An arginine projects from a loop at one edge of the binding site on the target, a DUF1311 domain-containing protein from Microvirga. The rest of the site is mostly helical. Every structure and binding effect described here is predicted by computation, not measured.

Target sequence: MRTAVGVWTLALLALGAPSAFAAPPALPQYAIKEWCAFAATLNKQEAKAIHEGCLSQEQKSYSLVKARWDFLPDDIRRRCIPASRRGHYGSYFVLRMCIWGELPDERKHELVER

Starting minibinder, 78 residues: MKIEIFENFYKSLKNVSEPELFKLFKQFVKKLEEEGIKDEEEFEKYLAAFQAMVILFSKGKSKDPKSFEKFFKELFKD

On binder helix 3, Glu40 and Phe43 meet that arginine, target Arg86, while binder Gln51 hydrogen-bonds to target Trp35, Gln57 and Glu58. Binder helix 2 covers target Phe93, Met97 and Trp100. This design is the current lead at the outset, and changes carry forward only when they improve on the lead.

## Candidate 1

The Glu44→Trp + Lys45→Met + Leu47→Tyr variant is predicted to engage the target less strongly than the current lead does. On helix 3, binder Trp44 lies against target Trp35 and Ser84 to Arg86, but gives up the glutamate's hydrogen bonds to the backbone of target His88 and Tyr89. Binder Met45 only grazes target Phe38. Added bulk may be a poor substitute for the lost interactions.

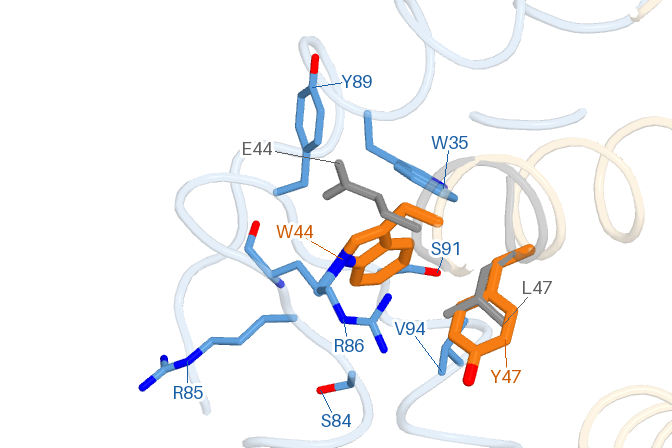
Glu44→Trp and Leu47→Tyr near target Trp35, Arg86 and Val94, with old side chains gray, new ones orange and target residues blue. Here and below, any dashes link polar atoms that lie close in one sampled model; the text goes by what most predictions agree on, which may be fewer bonds.

## Candidate 2

For Glu40→Lys + Phe43→Leu + Ala52→Pro, predicted binding strength shrinks sharply. Binder positions 40 and 43 both release target Arg86, removing a salt bridge. Binder Pro52 still touches target Ile50, but proline lacks a backbone hydrogen-bond donor and probably strains helix 3.

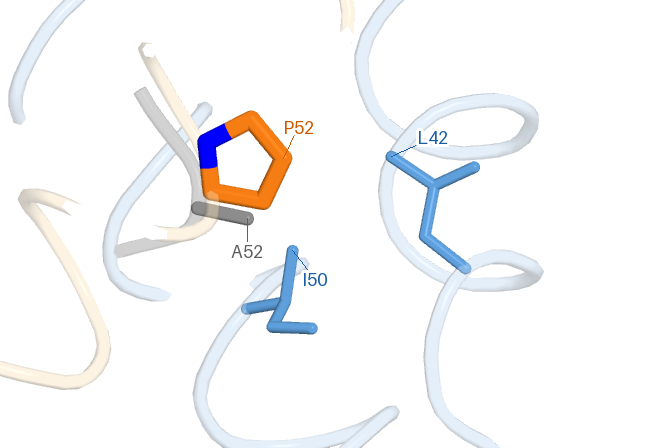
Ala52→Pro beside target Leu42 and Ile50.

## Candidate 3

Introduced into this binder, Lys26→Tyr + Glu44→Phe + Lys45→Ser + Ala52→Val is a large setback for predicted binding. Binder Phe44 rests against the target's Arg86 loop, but its ring cannot make the glutamate's hydrogen bonds. The short binder Ser45 loses target Phe38 and Leu42, which may add to the cost.

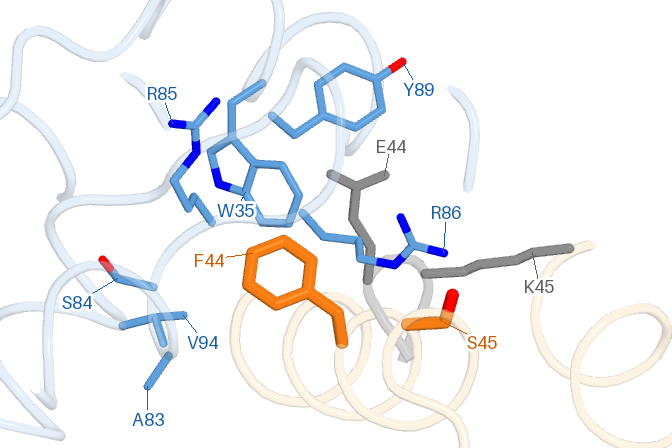
Glu44→Phe and Lys45→Ser with target Trp35, Arg86 and Tyr89.

## Candidate 4

The Glu18→Gln + Leu47→Glu + Ala48→Asp + Lys59→Val variant is expected to engage the target far less strongly than the current lead does. No reliable pose emerges, so its contacts are unknown. In the lead, binder Leu47 and Ala48 face target Val94, Trp35 and Phe38, where burying carboxylates is probably costly. Binder Gln18 also lacks the charge that pairs with target Lys60 and Arg96.

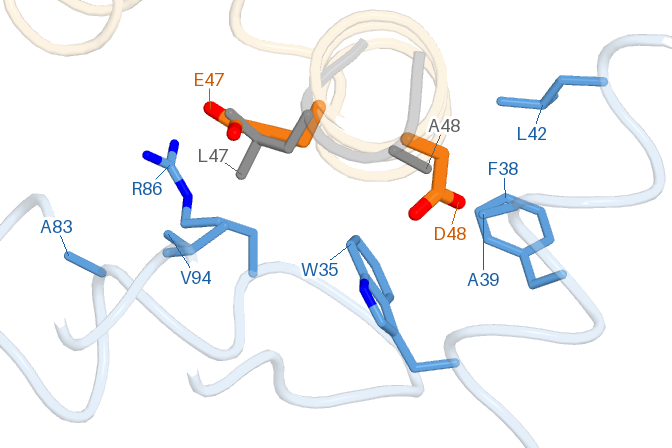
Ala48→Asp and Leu47→Glu, laid onto the current lead's pose, near target Trp35, Phe38 and Val94.

## Candidate 5

For Leu47→Gln + Gln51→Asn + Ala52→Met + Phe71→Ile, computed binding strength persists at about the same level. The shorter binder Asn51 loses the hydrogen bonds to target Trp35, Gln57 and Glu58. Binder Met52 reaches target Leu42 as well as Ile50, and this extra nonpolar contact may compensate.

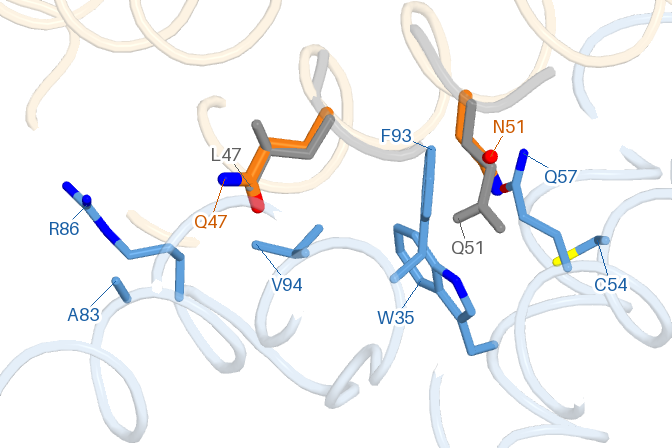
Gln51→Asn and Leu47→Gln with target Trp35, Gln57 and Val94.

## Candidate 6

Together, Phe22→Trp + Glu40→Tyr + Phe43→Tyr + Lys61→Arg are a setback for modelled binding. On helix 2, binder Trp22 trades target Arg96 for Cys98 and Gly101, and binder Glu18 loses its salt bridge to target Lys60, suggesting that the larger ring displaces the helix. Target Arg86 loses its pairing with binder position 40, although binder Glu33 supplies another.

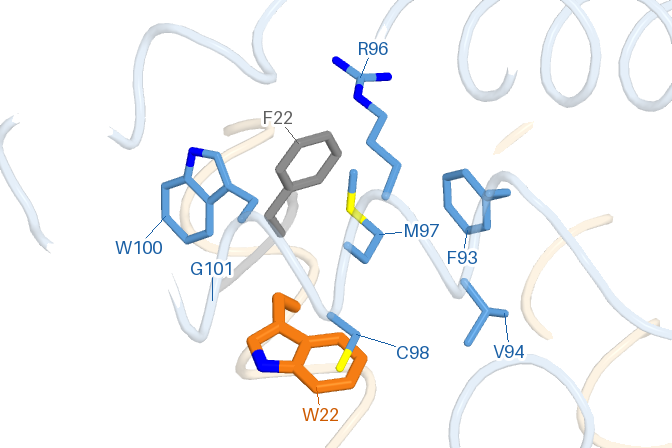
Phe22→Trp among target Arg96, Met97 and Trp100.

## Candidate 7

The Lys45→Val + Ala48→Gly + Lys59→Asp + Phe71→Ser variant is predicted to engage the target about as strongly as the current lead does. Binder Gly48 and, on helix 4, Ser71 retain only glancing contact around target Trp35 and Asn43, while binder Val45 keeps target Phe38. The thinner packing does not explain the unchanged outcome.

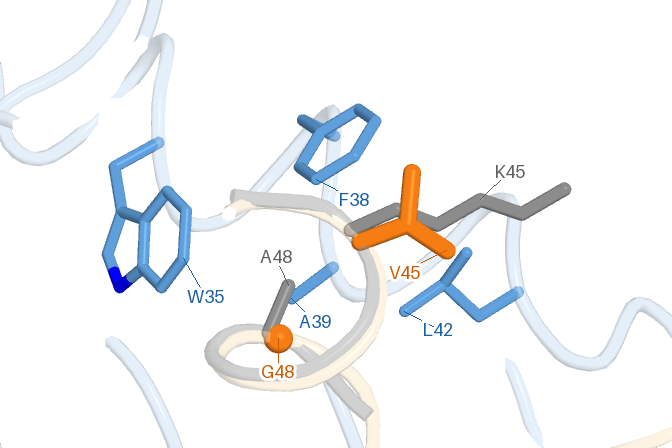
Ala48→Gly and Lys45→Val facing target Trp35, Phe38 and Leu42.

## Candidate 8

For Glu40→Lys + Phe43→Gln + Glu44→Arg, predicted binding strength shrinks. Binder Gln43 hydrogen-bonds to target Arg86, but the salt bridge from binder position 40 and the backbone hydrogen bonds from position 44 disappear. Replacing acids with bases beside an arginine probably adds repulsion.

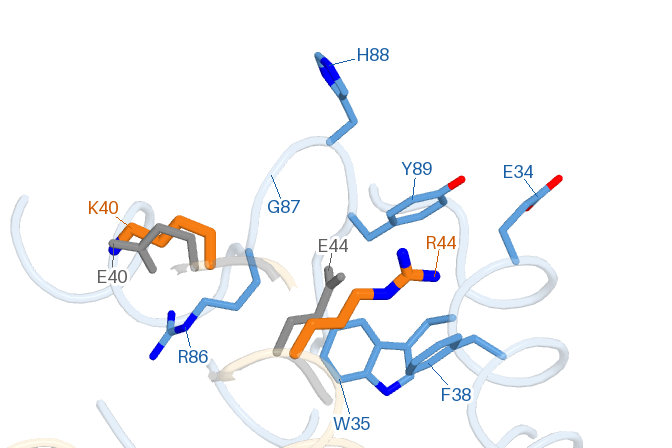
Glu44→Arg and Glu40→Lys near target Trp35, Arg86 and Tyr89.

## Candidate 9

Introduced into this binder, Pro19→Phe + Leu21→Phe + Phe25→Ser + Ile55→Leu is a large setback for computed binding. Binder Phe19 reaches target Trp100, and binder Leu55 adds target Ile50 and Gln57. However, binder Ser25 largely uncovers target Val94 and Met97. Losing that ring may loosen both the interface and the seating of helix 2.

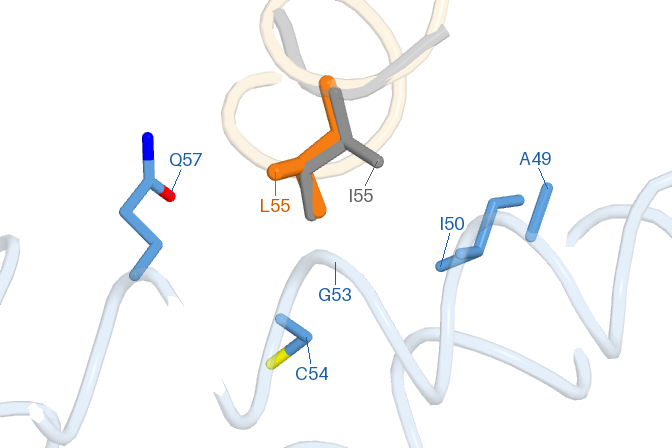
Ile55→Leu against target Ile50, Gly53, Cys54 and Gln57.

## Candidate 10

The Phe22→Met + Gln51→Leu + Lys61→Leu variant is expected to engage the target about as strongly as the current lead does. Binder Met22 preserves the ring's contacts and adds target Val112. Binder Leu51 fits against target Trp35, Cys54, Gln57 and Phe93. This packing may offset the lost hydrogen bonds and the binder loop's lost salt bridge to target Glu46.

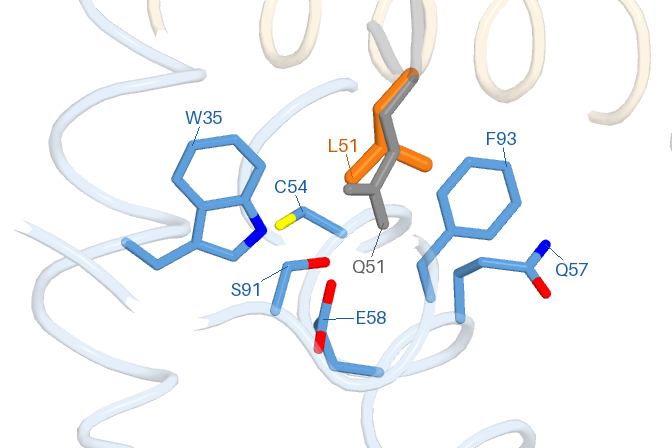
Gln51→Leu among target Trp35, Gln57 and Phe93.

## Candidate 11

For Phe43→Glu + Ala49→Tyr + Lys59→Val, modelled binding strength shrinks. Binder Glu43 forms a salt bridge with target Arg86 while binder Glu40 loses its own, so the new acid appears only to relocate the pairing. Binder Val59 no longer reaches target Ala49.

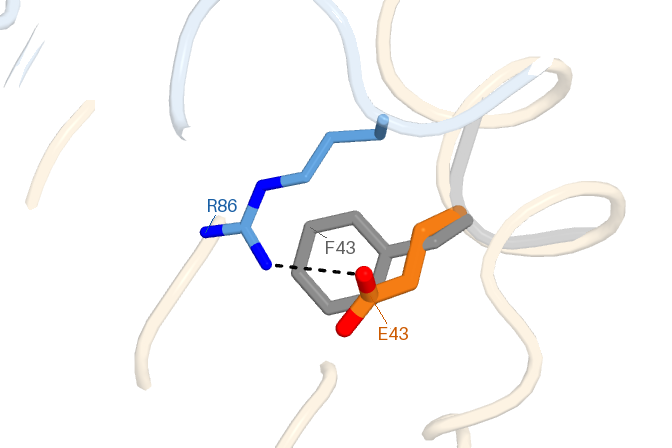
Phe43→Glu beside target Arg86.

## Candidate 12

Together, Lys45→Leu + Gln51→Arg + Leu56→Gln + Lys61→Arg are a large setback for predicted binding. Binder Arg51 gains a salt bridge to target Glu58, but placing a charge against target Trp35 and Phe93 may cost more than that returns. Binder Gln56 and Arg61 also surrender the packing around target Glu46, Ala49 and Ile50.

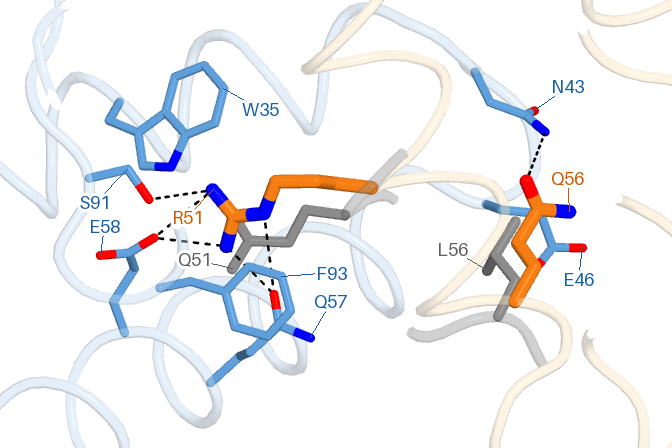
Gln51→Arg and Leu56→Gln with target Trp35, Glu46 and Glu58.

## Candidate 13

The Phe43→Ile + Leu47→His + Ala52→Ile + Ser62→Met variant is predicted to engage the target more strongly than the current lead does. Binder Ile52 spans target Ala39, Leu42 and Ile50, where alanine touches only the last. Binder Ile43 keeps target Arg86, binder His47 keeps target Val94, and the binder loop's Met62 has no stable partner. Fuller nonpolar packing is a plausible cause, though no change is tested alone. All four carry forward as the current lead.

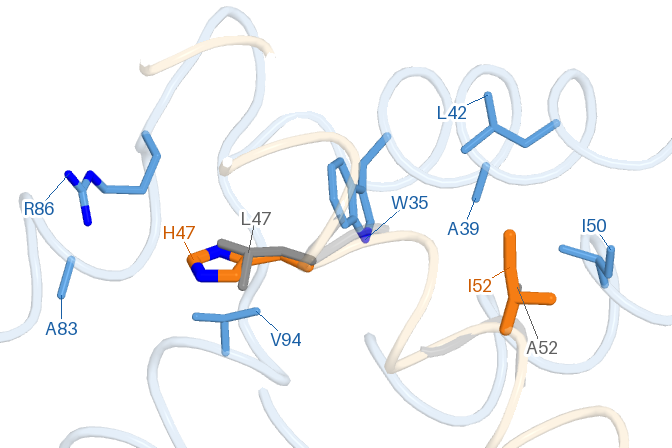
Leu47→His and Ala52→Ile with target Ala39, Leu42, Ile50 and Val94.

## Candidate 14

For Pro19→Leu + Phe22→Leu + Phe25→Glu + Ile52→Leu, computed binding strength shrinks sharply. The binder cannot be placed with confidence, leaving only the lead's contacts as a guide. Binder Glu25 would put a charge where a ring covers target Val94 and Met97, a likely mismatch.

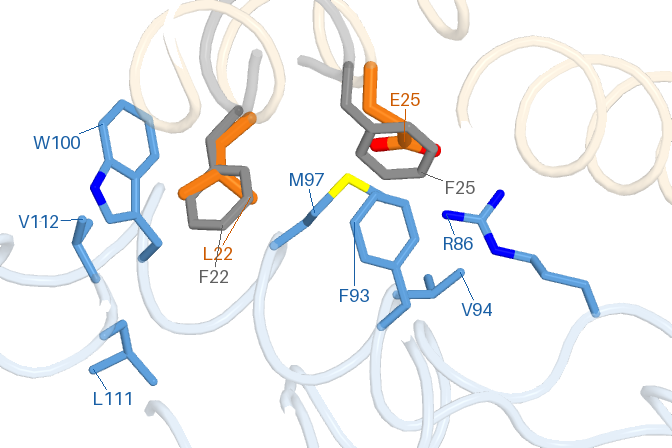
Phe22→Leu and Phe25→Glu with target Val94, Met97 and Trp100.

## Candidate 15

Introduced into the current lead, Lys23→Ile + Ile55→Thr + Lys61→Tyr is a setback for predicted binding. The smaller binder Thr55 keeps target Gly53 but loses Cys54, and binder Tyr61 cannot form a salt bridge with target Glu46. Binder Gln51 also releases target Gln57, suggesting a looser fit along this target helix.

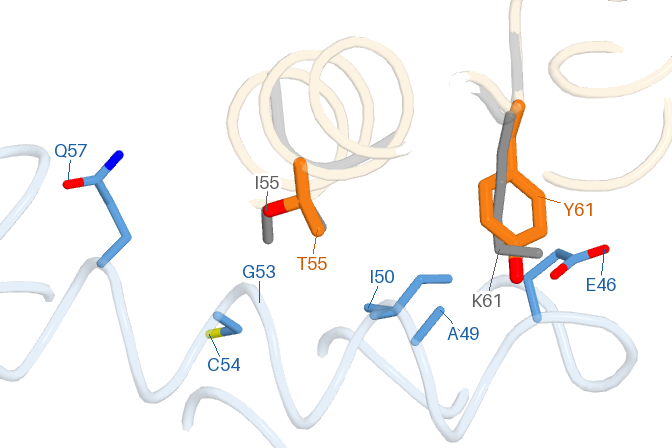
Ile55→Thr and Lys61→Tyr along target Glu46, Gly53 and Cys54.

## Candidate 16

The Pro19→Glu + Phe22→His + Ala48→Gln variant is expected to engage the target more strongly than the current lead does. Binder His22 keeps target Trp100 and exchanges Arg96 and Met97 for Lys108. Binder Glu19 and Gln48 retain target Val112 and Trp35, respectively. Elsewhere, binder Leu21 gains target Met97, and binder Glu44 adds a hydrogen bond to the backbone of target Arg86. The benefit may be indirect and cannot be assigned to one change. All three carry forward.

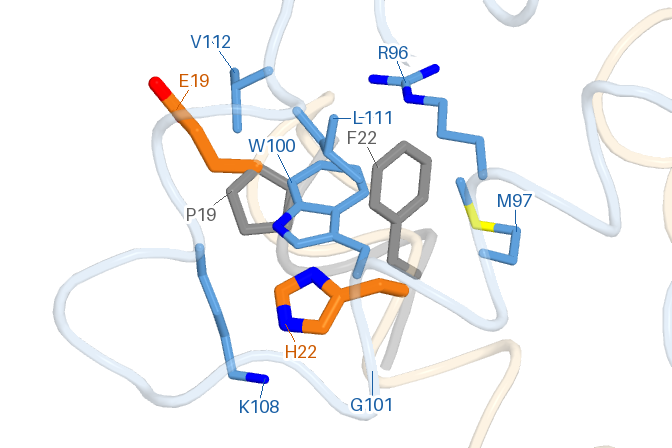
Phe22→His and Pro19→Glu near target Trp100, Lys108 and Val112.

## Candidate 17

For Phe50→Ser + Gln51→Trp + Lys70→Ala + Phe71→Tyr, modelled binding strength shrinks sharply. The pose is too uncertain to interpret. Binder Ser50 would remove a ring from target Phe93, and binder Trp51 may be too large for the space by target Trp35 and Gln57.

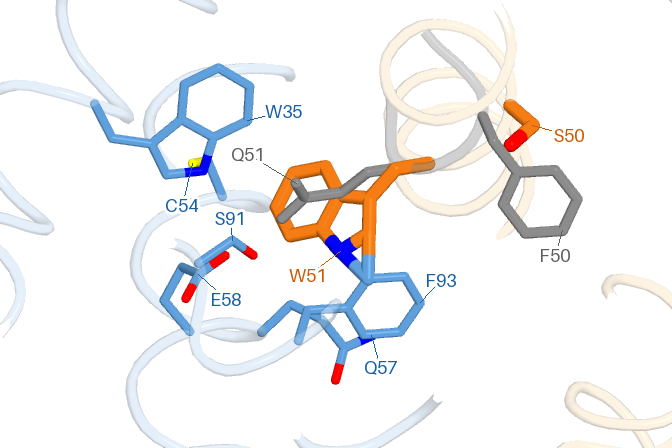
Gln51→Trp and Phe50→Ser with target Trp35, Gln57 and Phe93.

## The resulting design

Candidate 16 has the best predicted binding overall. It differs from the start by Pro19→Glu + Phe22→His + Phe43→Ile + Leu47→His + Ala48→Gln + Ala52→Ile + Ser62→Met.

Final sequence: MKIEIFENFYKSLKNVSEEELHKLFKQFVKKLEEEGIKDEEEIEKYHQAFQIMVILFSKGKMKDPKSFEKFFKELFKD

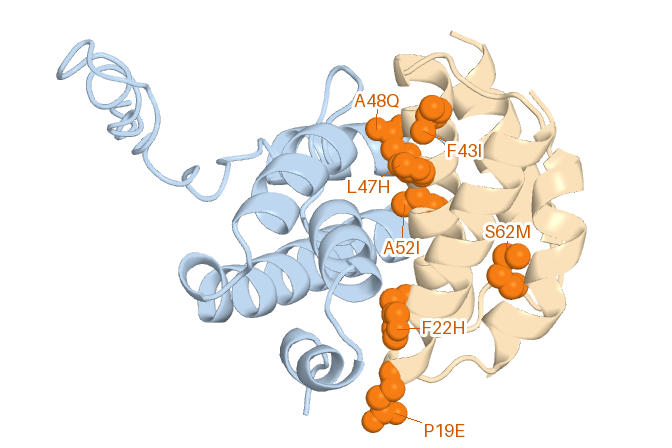
The final complex, with the target pale blue, the binder pale orange and side chains that differ from the start as orange spheres.

## What the target wants from a binder

Because every candidate combines changes, preferences at single positions are inferences. At the target's Arg86 loop, the predictions favor binder Glu40 for a salt bridge and binder Glu44 for hydrogen bonds to the backbone, with a nonpolar residue at binder position 43. Every candidate replacing either glutamate fares worse.

Along binder helix 3, they favor Ile52, Ile55 and Leu56 against the target helix bearing Ile50 and Cys54. Binder Phe25 and Phe50 supply rings over target Met97 and Phe93. A medium side chain suits binder position 51: glutamine makes hydrogen bonds, but asparagine and leucine appear tolerated. The best design also pairs binder Glu18 with target Arg96 and sets binder His22 against target Trp100.

The predictions disfavor proline within binder helix 3, acids at binder positions 47 and 48, serine or glutamate at 25, and arginine or tryptophan at 51.